# Recognizing a helix and its flanking loops on a DUF6668 protein

A binder for this site on a DUF6668 family protein from Brachybacterium has to grip an uneven surface. A short helical stretch presents a tryptophan and a leucine, while the loops around it offer mostly prolines, threonines and other small residues. The chemical problem is to cover these nonpolar groups closely without stranding the polar ones among them. The binder here is a nanobody, and all structures and effects on binding come from computational prediction, not from experiment.

The target sequence, which may be one domain of the protein: MGSTNPFIDRSRVEPEATPAEEPMEDDVVLGSRVSTTGPRHPLAVRDGVDAIDTLPLSPLEAMSAVLVAGVHGGAGATTLAQLLGEDATDTRRTWPTPNPWLNGPTTGAVLLCARTHARGLDAARAVLTAWHAGAYATGLPLLGICLIDDAPRLSKEQITEIKRLTAMAPHGWHLPWQEPFRRELEPSSPPGRVSRMLRSIRTHADRLGRTKE

The starting nanobody: QVQLVESGGGLVQAGGSLRLSCAASERTFSRYDYGWFRQAPGKEREFVAAIYWDGGSADYADSVKGRFTISRDNNKNTISLQMNSLKPEDTAVYYCAAHDPLLVPGSYRGGFHWGQGTQVTVSS

The predicted pose of the binder on its target:
Amino acid sequence: MGSTNPFIDRSRVEPEATPAEEPMEDDVVLGSRVSTTGPRHPLAVRDGVDAIDTLPLSPLEAMSAVLVAGVHGGAGATTLAQLLGEDATDTRRTWPTPNPWLNGPTTGAVLLCARTHARGLDAARAVLTAWHAGAYATGLPLLGICLIDDAPRLSKEQITEIKRLTAMAPHGWHLPWQEPFRRELEPSSPPGRVSRMLRSIRTHADRLGRTKE
Amino acid sequence: QVQLVESGGGLVQAGGSLRLSCAASERTFSRYDYGWFRQAPGKEREFVAAIYWDGGSADYADSVKGRFTISRDNNKNTISLQMNSLKPEDTAVYYCAAHDPLLVPGSYRGGFHWGQGTQVTVSS
């Protein structure tokens, strides 16, 4: 439902805040004591599952330019990685942690992936909140988040949350409902809107990999 | 700030053994990860072995697994590489290296401190 989405309400005015800068550009001195206090303080026991249990840190196995991390089962990470091509890998629901001894120089970045149903949006919020709190400080840097519609119609609350979540990440992509794509299209022949999103993801991944060169 | 000095290199016949040592000058020795790289003439420097700050974890290049053993002594601020069953292909300059595991992950460039290197030559 791209530009003709019937659920546009009167507040179709912008997500106001695009995160201007990430503190990830801070000097090494500031990073010598990275705060990872969220996962080390298991007060999250009250909610039963925190972001680390949902999307745990795991050793990087193979480097690629885009590491697609689904924040829940069925997030579309495998399909998205296949569509992005040879320089993208599905992390199988983990946040990769590089080893500078084994992996050498690393230029890859994490793309979070979630569906826009209630559970998917809740998982995405939990992971992005944890990322802002420093829980993934030892992992690869965050490229952004890709939210994929699971139904042709979204509630006003879902639309508001999608806008909020895409603004919480360095880059946000939203793929509206695609009827032909839902029918298991081959990765090599995506519709034009999907192709433009994939190109945008690749462009920003390349830019991030060359930062400070 | 971290200074690393290798010793123990030399000439050895194939099948022989050598033990390399690396003395580190840093007061916070126990907080760093340490390891060895090697570089043969005309080739790029390659990973050999690493031993992590937790004292029990180590990784090895496939080409040296089972033949080389890395160890660290936090009391003497030294790292050792025991090299057994040496082959002519092991001939290289061996560099001790240190990496602070608390560096921010988004700064993956640099961050290794290097020694001057010690020559190991394995004759056939």

Residues are numbered sequentially along each chain, not by an antibody scheme. Each variant is made from the best design so far, called the baseline, and compared with it.

## The tryptophan pocket and the loop beside it

In the starting model, target W101 is surrounded by binder D33, F37, F47, A50, Y52, A97, H99 and F112. Binder F47 and D59 lie against target L102, and binder H99 and F112 also meet target P100.

The first variant is Y34I, in CDR1, where the tyrosine only grazes target W101. It ranks lower than the starting design, which remains the baseline. The model finds no reliable pose for it. So marginal a contact hardly explains the result, and the tyrosine may instead support the fold around its pocket-lining neighbor, D33.

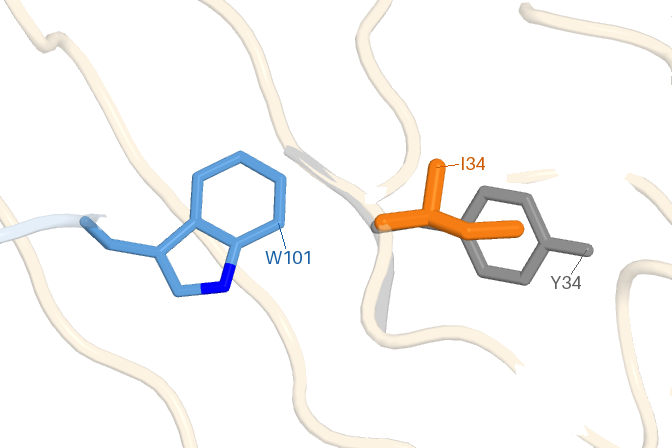
Y34I laid onto the earlier pose near target W101, with the old side chain in gray, the new one in orange and the target in blue. Only one of the repeated predictions is pictured each time, with dashes for its possible hydrogen bonds; a bond that most other predictions lack is treated as absent in the text.

G110Y puts an aromatic ring into CDR3 in place of a glycine that has no persistent contact with the target. Computed binding goes up sharply, and this variant becomes the baseline. Y110 lies against target P100, P105 and T107, and in the shifted pose the binder's own P105 gains a contact with target P98. Aromatic faces pair well with proline rings, so the tyrosine probably covers surface that glycine cannot reach.

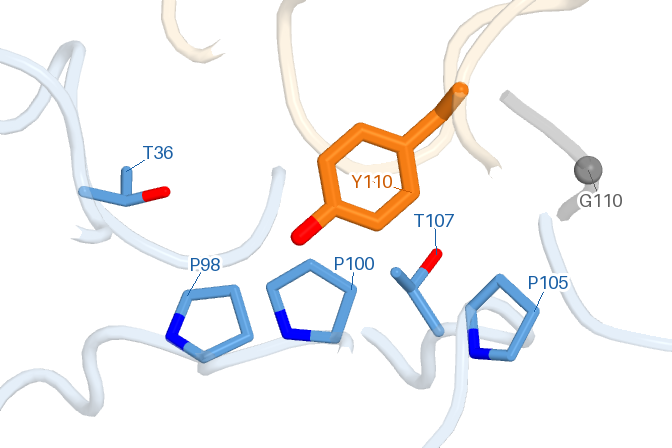
G110Y, with the old binder laid onto the new pose, among target P98, P100, P105 and T107.

P105G removes the binder proline that now rests on target P98. By the score, the variant is far inferior. It adopts a different pose, in which the glycine just brushes target A137, G139 and P141. Proline supplies both a nonpolar ring and a restrained backbone, and losing either could unsettle CDR3.

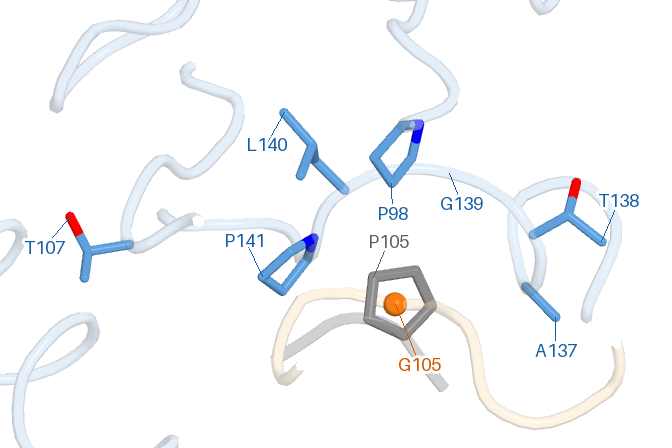
P105G near target P98, A137, G139 and P141.

Y110I exchanges the ring that spans target P100, P105 and T107 for a branched aliphatic side chain. The mutation is predicted to be very harmful, so Y110 stays. The pose shifts, and isoleucine retains only the contact with P100. Hydrophobicity alone seems insufficient here, and the reach and flat shape of tyrosine are its likely advantages.

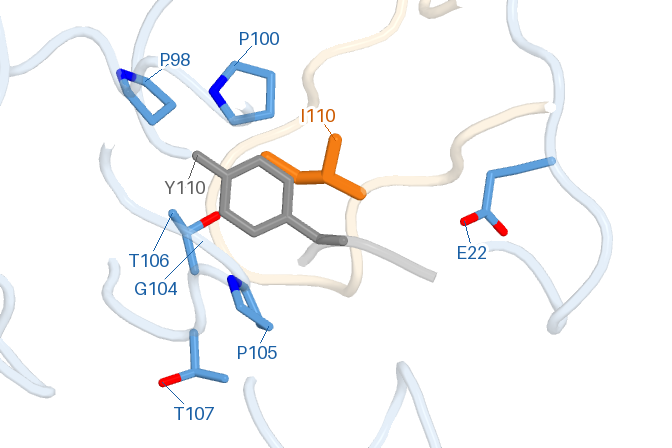
Y110I beside target P100, P105 and T107.

Y52H alters a CDR2 tyrosine that forms a hydrogen bond with target N99 and lies against target W101. This variant ranks far lower. No dependable pose emerges, so its contacts cannot be described. Histidine is also aromatic and can form hydrogen bonds, but it is shorter and probably cannot serve both target residues at once.

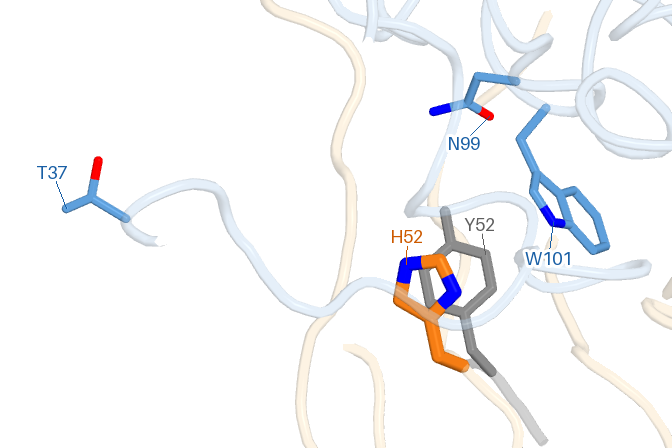
Y52H with target T37, N99 and W101.

## The rim of the interface

S107Y enlarges a CDR3 serine that makes no regular contact with the target. Computed binding goes down steeply. The tyrosine finds no lasting partner either, the pose shifts, and binder Y110 loses touch with target T107. The bulky ring may disturb the way the loop sits.

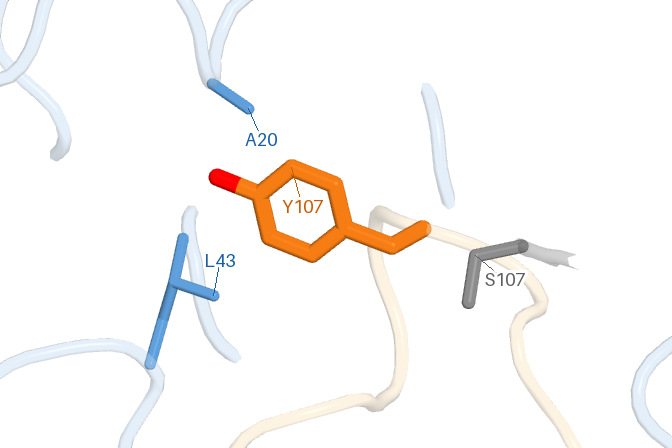
S107Y, with the old binder laid onto the new pose, near target A20 and L43.

S107E gives the same noncontacting serine position a negative charge. The mutation is predicted to be harmless but brings no gain, and the baseline keeps its serine. Glutamate also stays clear of the target, while the pose shifts and binder Y110 loses both target P105 and T107. Since these losses carry no evident cost here, the lost T107 contact cannot by itself explain S107Y. Position 107 may simply accommodate a flexible polar chain more easily than a rigid ring.

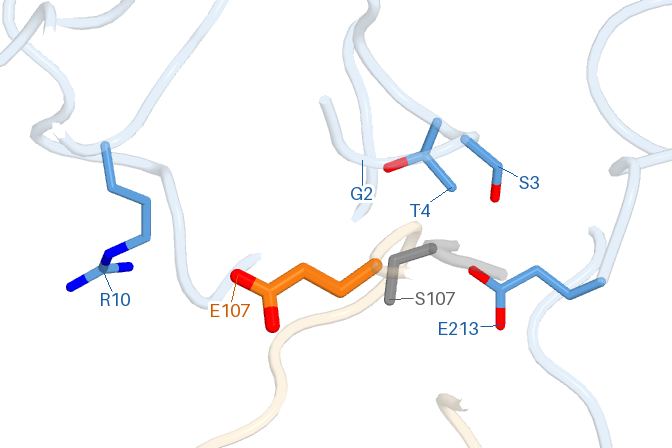
S107E with target G2, S3, T4, R10 and E213.

D54N turns a CDR2 carboxylate into an amide of nearly the same size, at a position with no stable target contact. The variant is much inferior by the score and is set aside. It cannot be placed on the target with confidence, and the contacts offer no explanation. One possibility is that aspartate helps shape the turn that follows binder Y52.

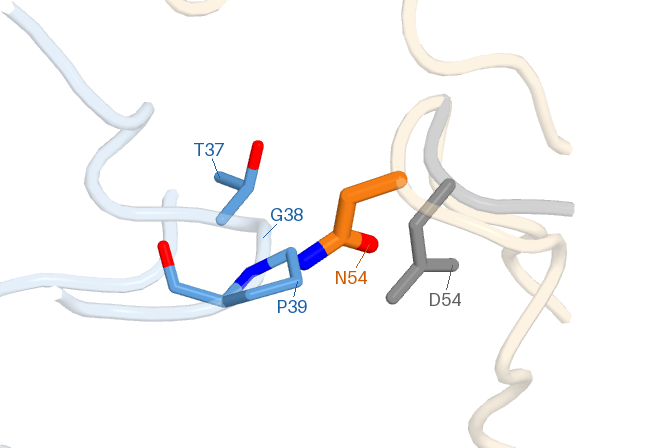
D54N laid onto the earlier pose near target T37, G38 and P39.

L102R replaces a leucine in the binder's CDR3 that has no sustained contact with the target. It ranks higher and becomes the baseline, carrying Y110 with it. The pose shifts, yet the arginine makes no sustained contact of its own, so any explanation is tentative. A charged side chain may suit an exposed position better than leucine, and the nearby stretch of target, including E22 and D27, is acidic.

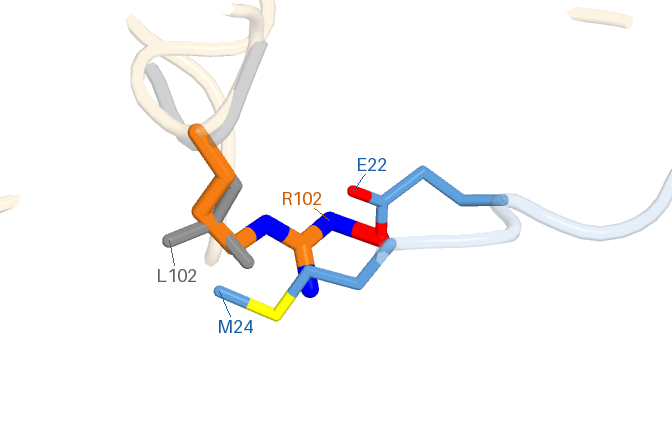
L102R, with the old binder laid onto the new pose, near target E22 and M24.

## The base of CDR3 and the acidic edge

A97P changes a small residue at the base of CDR3 that touches target W101. The prediction marks it as strongly harmful, and alanine is retained. Proline still touches W101, although the pose shifts. It lacks a backbone NH and fits poorly within a β-strand, so the cost plausibly comes from distorting the pocket's support.

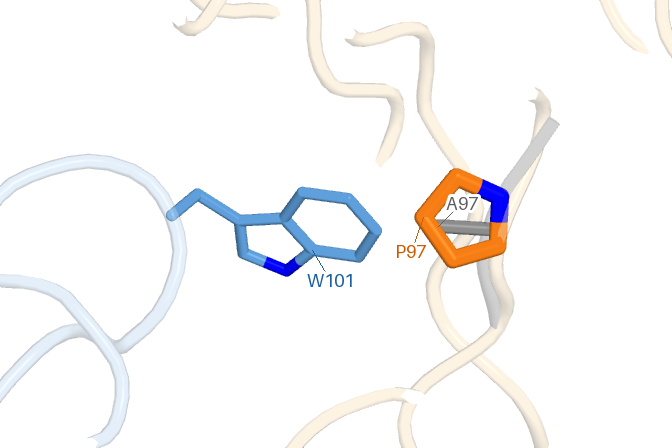
A97P, with the old binder laid onto the new pose, beside target W101.

L103N makes a polar residue of a CDR3 leucine that only skims target D27. Computed binding is essentially unchanged, and the baseline stands. In the shifted pose, asparagine has no consistent target contact, which suggests that the leucine's light touch contributes little.

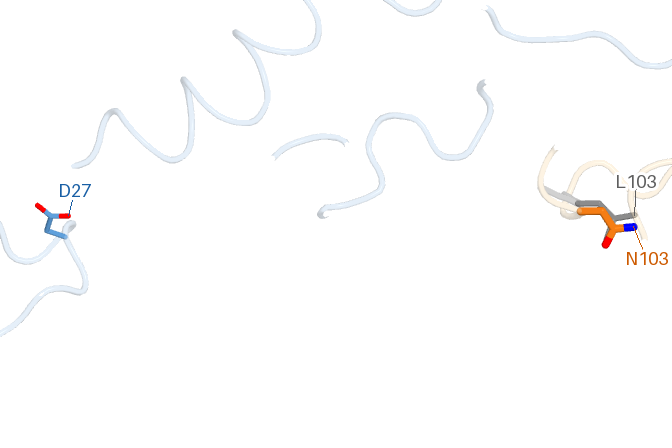
L103N near target D27.

R109Y replaces a CDR3 arginine that lies against target D27 and forms a salt bridge with it. The variant ranks about level with the baseline and is not adopted. The pose shifts, and tyrosine makes no regular contact with the target. A salt bridge at an edge competes with water for both charges, which may be why this one appears dispensable.

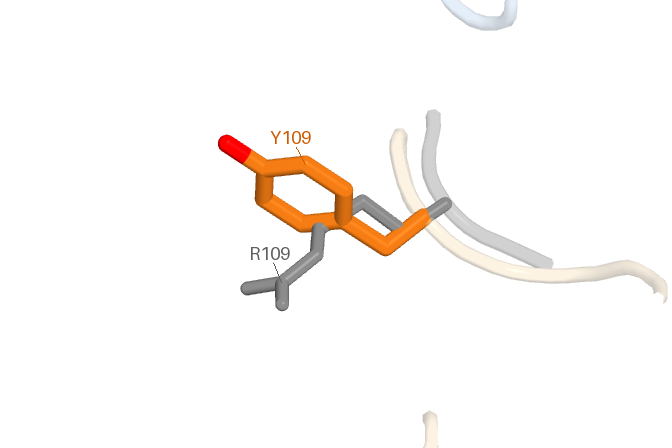
R109Y, with the old binder laid onto the new pose and no target residue close enough to be drawn.

L103I changes the branching of the binder leucine that skims target D27. By the score it is neither superior nor inferior, so leucine stays. With a shift in pose, isoleucine makes only a glancing contact with target V29. Three different residues fare alike here, consistent with a peripheral position.

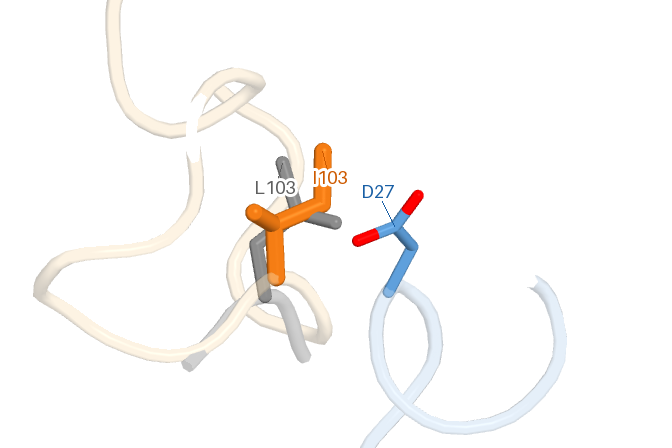
L103I near target D27.

## The flanks of the central helix

D59G strips the side chain from a CDR2 aspartate that rests against target L102. Computed binding falls a long way, and the mutation is dropped. The model gives no trustworthy pose. Glycine may both uncover the target leucine and loosen the binder's strand, and this variant does not show whether the charge itself matters.

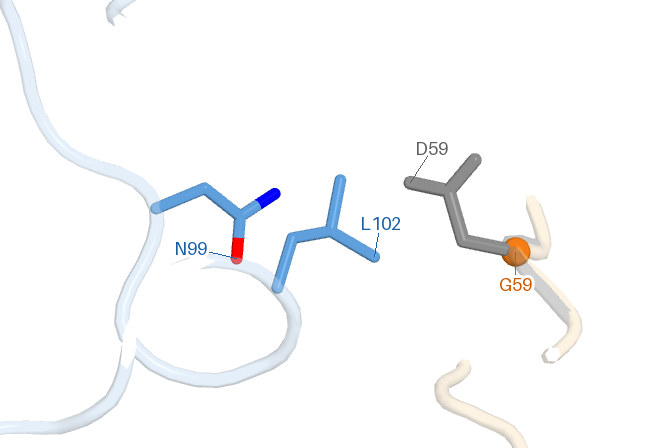
D59G laid onto the earlier pose beside target N99 and L102.

P105S puts a small polar residue in place of the binder proline, which in the current baseline contacts target P98, T138 and G139. It ranks far lower, leaving the baseline unchanged. The binder takes a different pose, with serine hydrogen-bonded to the backbone of target A137. That bond evidently does not compensate. Glycine and serine both change the pose, which points to a need for proline's ring or its stiffness.

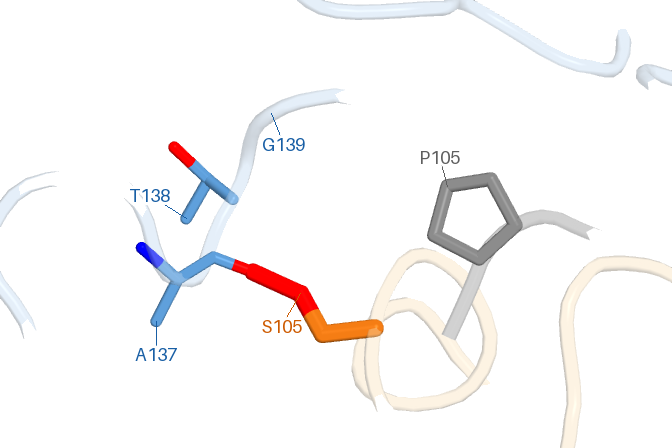
P105S, with the old binder laid onto the new pose, near target A137, T138 and G139.

## What the site asks of a binder

The best design overall is G110Y/L102R. It ranks far higher than the starting nanobody, and its interface is predicted with moderate confidence.

Its sequence: QVQLVESGGGLVQAGGSLRLSCAASERTFSRYDYGWFRQAPGKEREFVAAIYWDGGSADYADSVKGRFTISRDNNKNTISLQMNSLKPEDTAVYYCAAHDPRLVPGSYRYGFHWGQGTQVTVSS

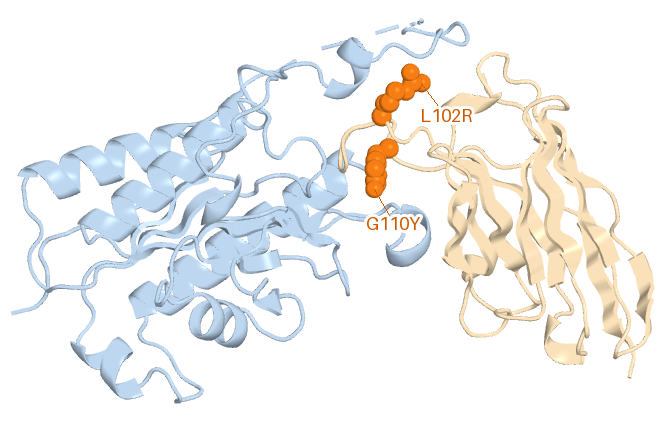
The whole final complex, with the target in pale blue, the binder in pale orange and the side chains that differ from the start as orange spheres.

The predictions favor a largely aromatic pocket around target W101. Binder Y52 both lines it and bonds to target N99, A97 supplies a small side chain at its base, and D59 covers the adjoining target L102. Binder D33, F37, F47, A50, H99 and F112 complete the pocket, although no variant tests them.

Beside the pocket, the predictions favor rings against the target's prolines: tyrosine at binder position 110, reaching target P100, P105 and T107, and proline at binder position 105, meeting target P98, T138 and G139. Arginine is preferred to leucine at binder position 102, though it makes no steady contact. The edge near target D27 is more permissive, with no clear preference among the residues tried at binder positions 103 and 109.

The binder changes that the predictions disfavor are a shorter side chain at 52 or 110, glycine at 59, glycine or serine at 105, proline at 97 and tyrosine at 107. They also favor keeping Y34 and D54, which barely meet the target or miss it altogether but may hold the contacting residues in place.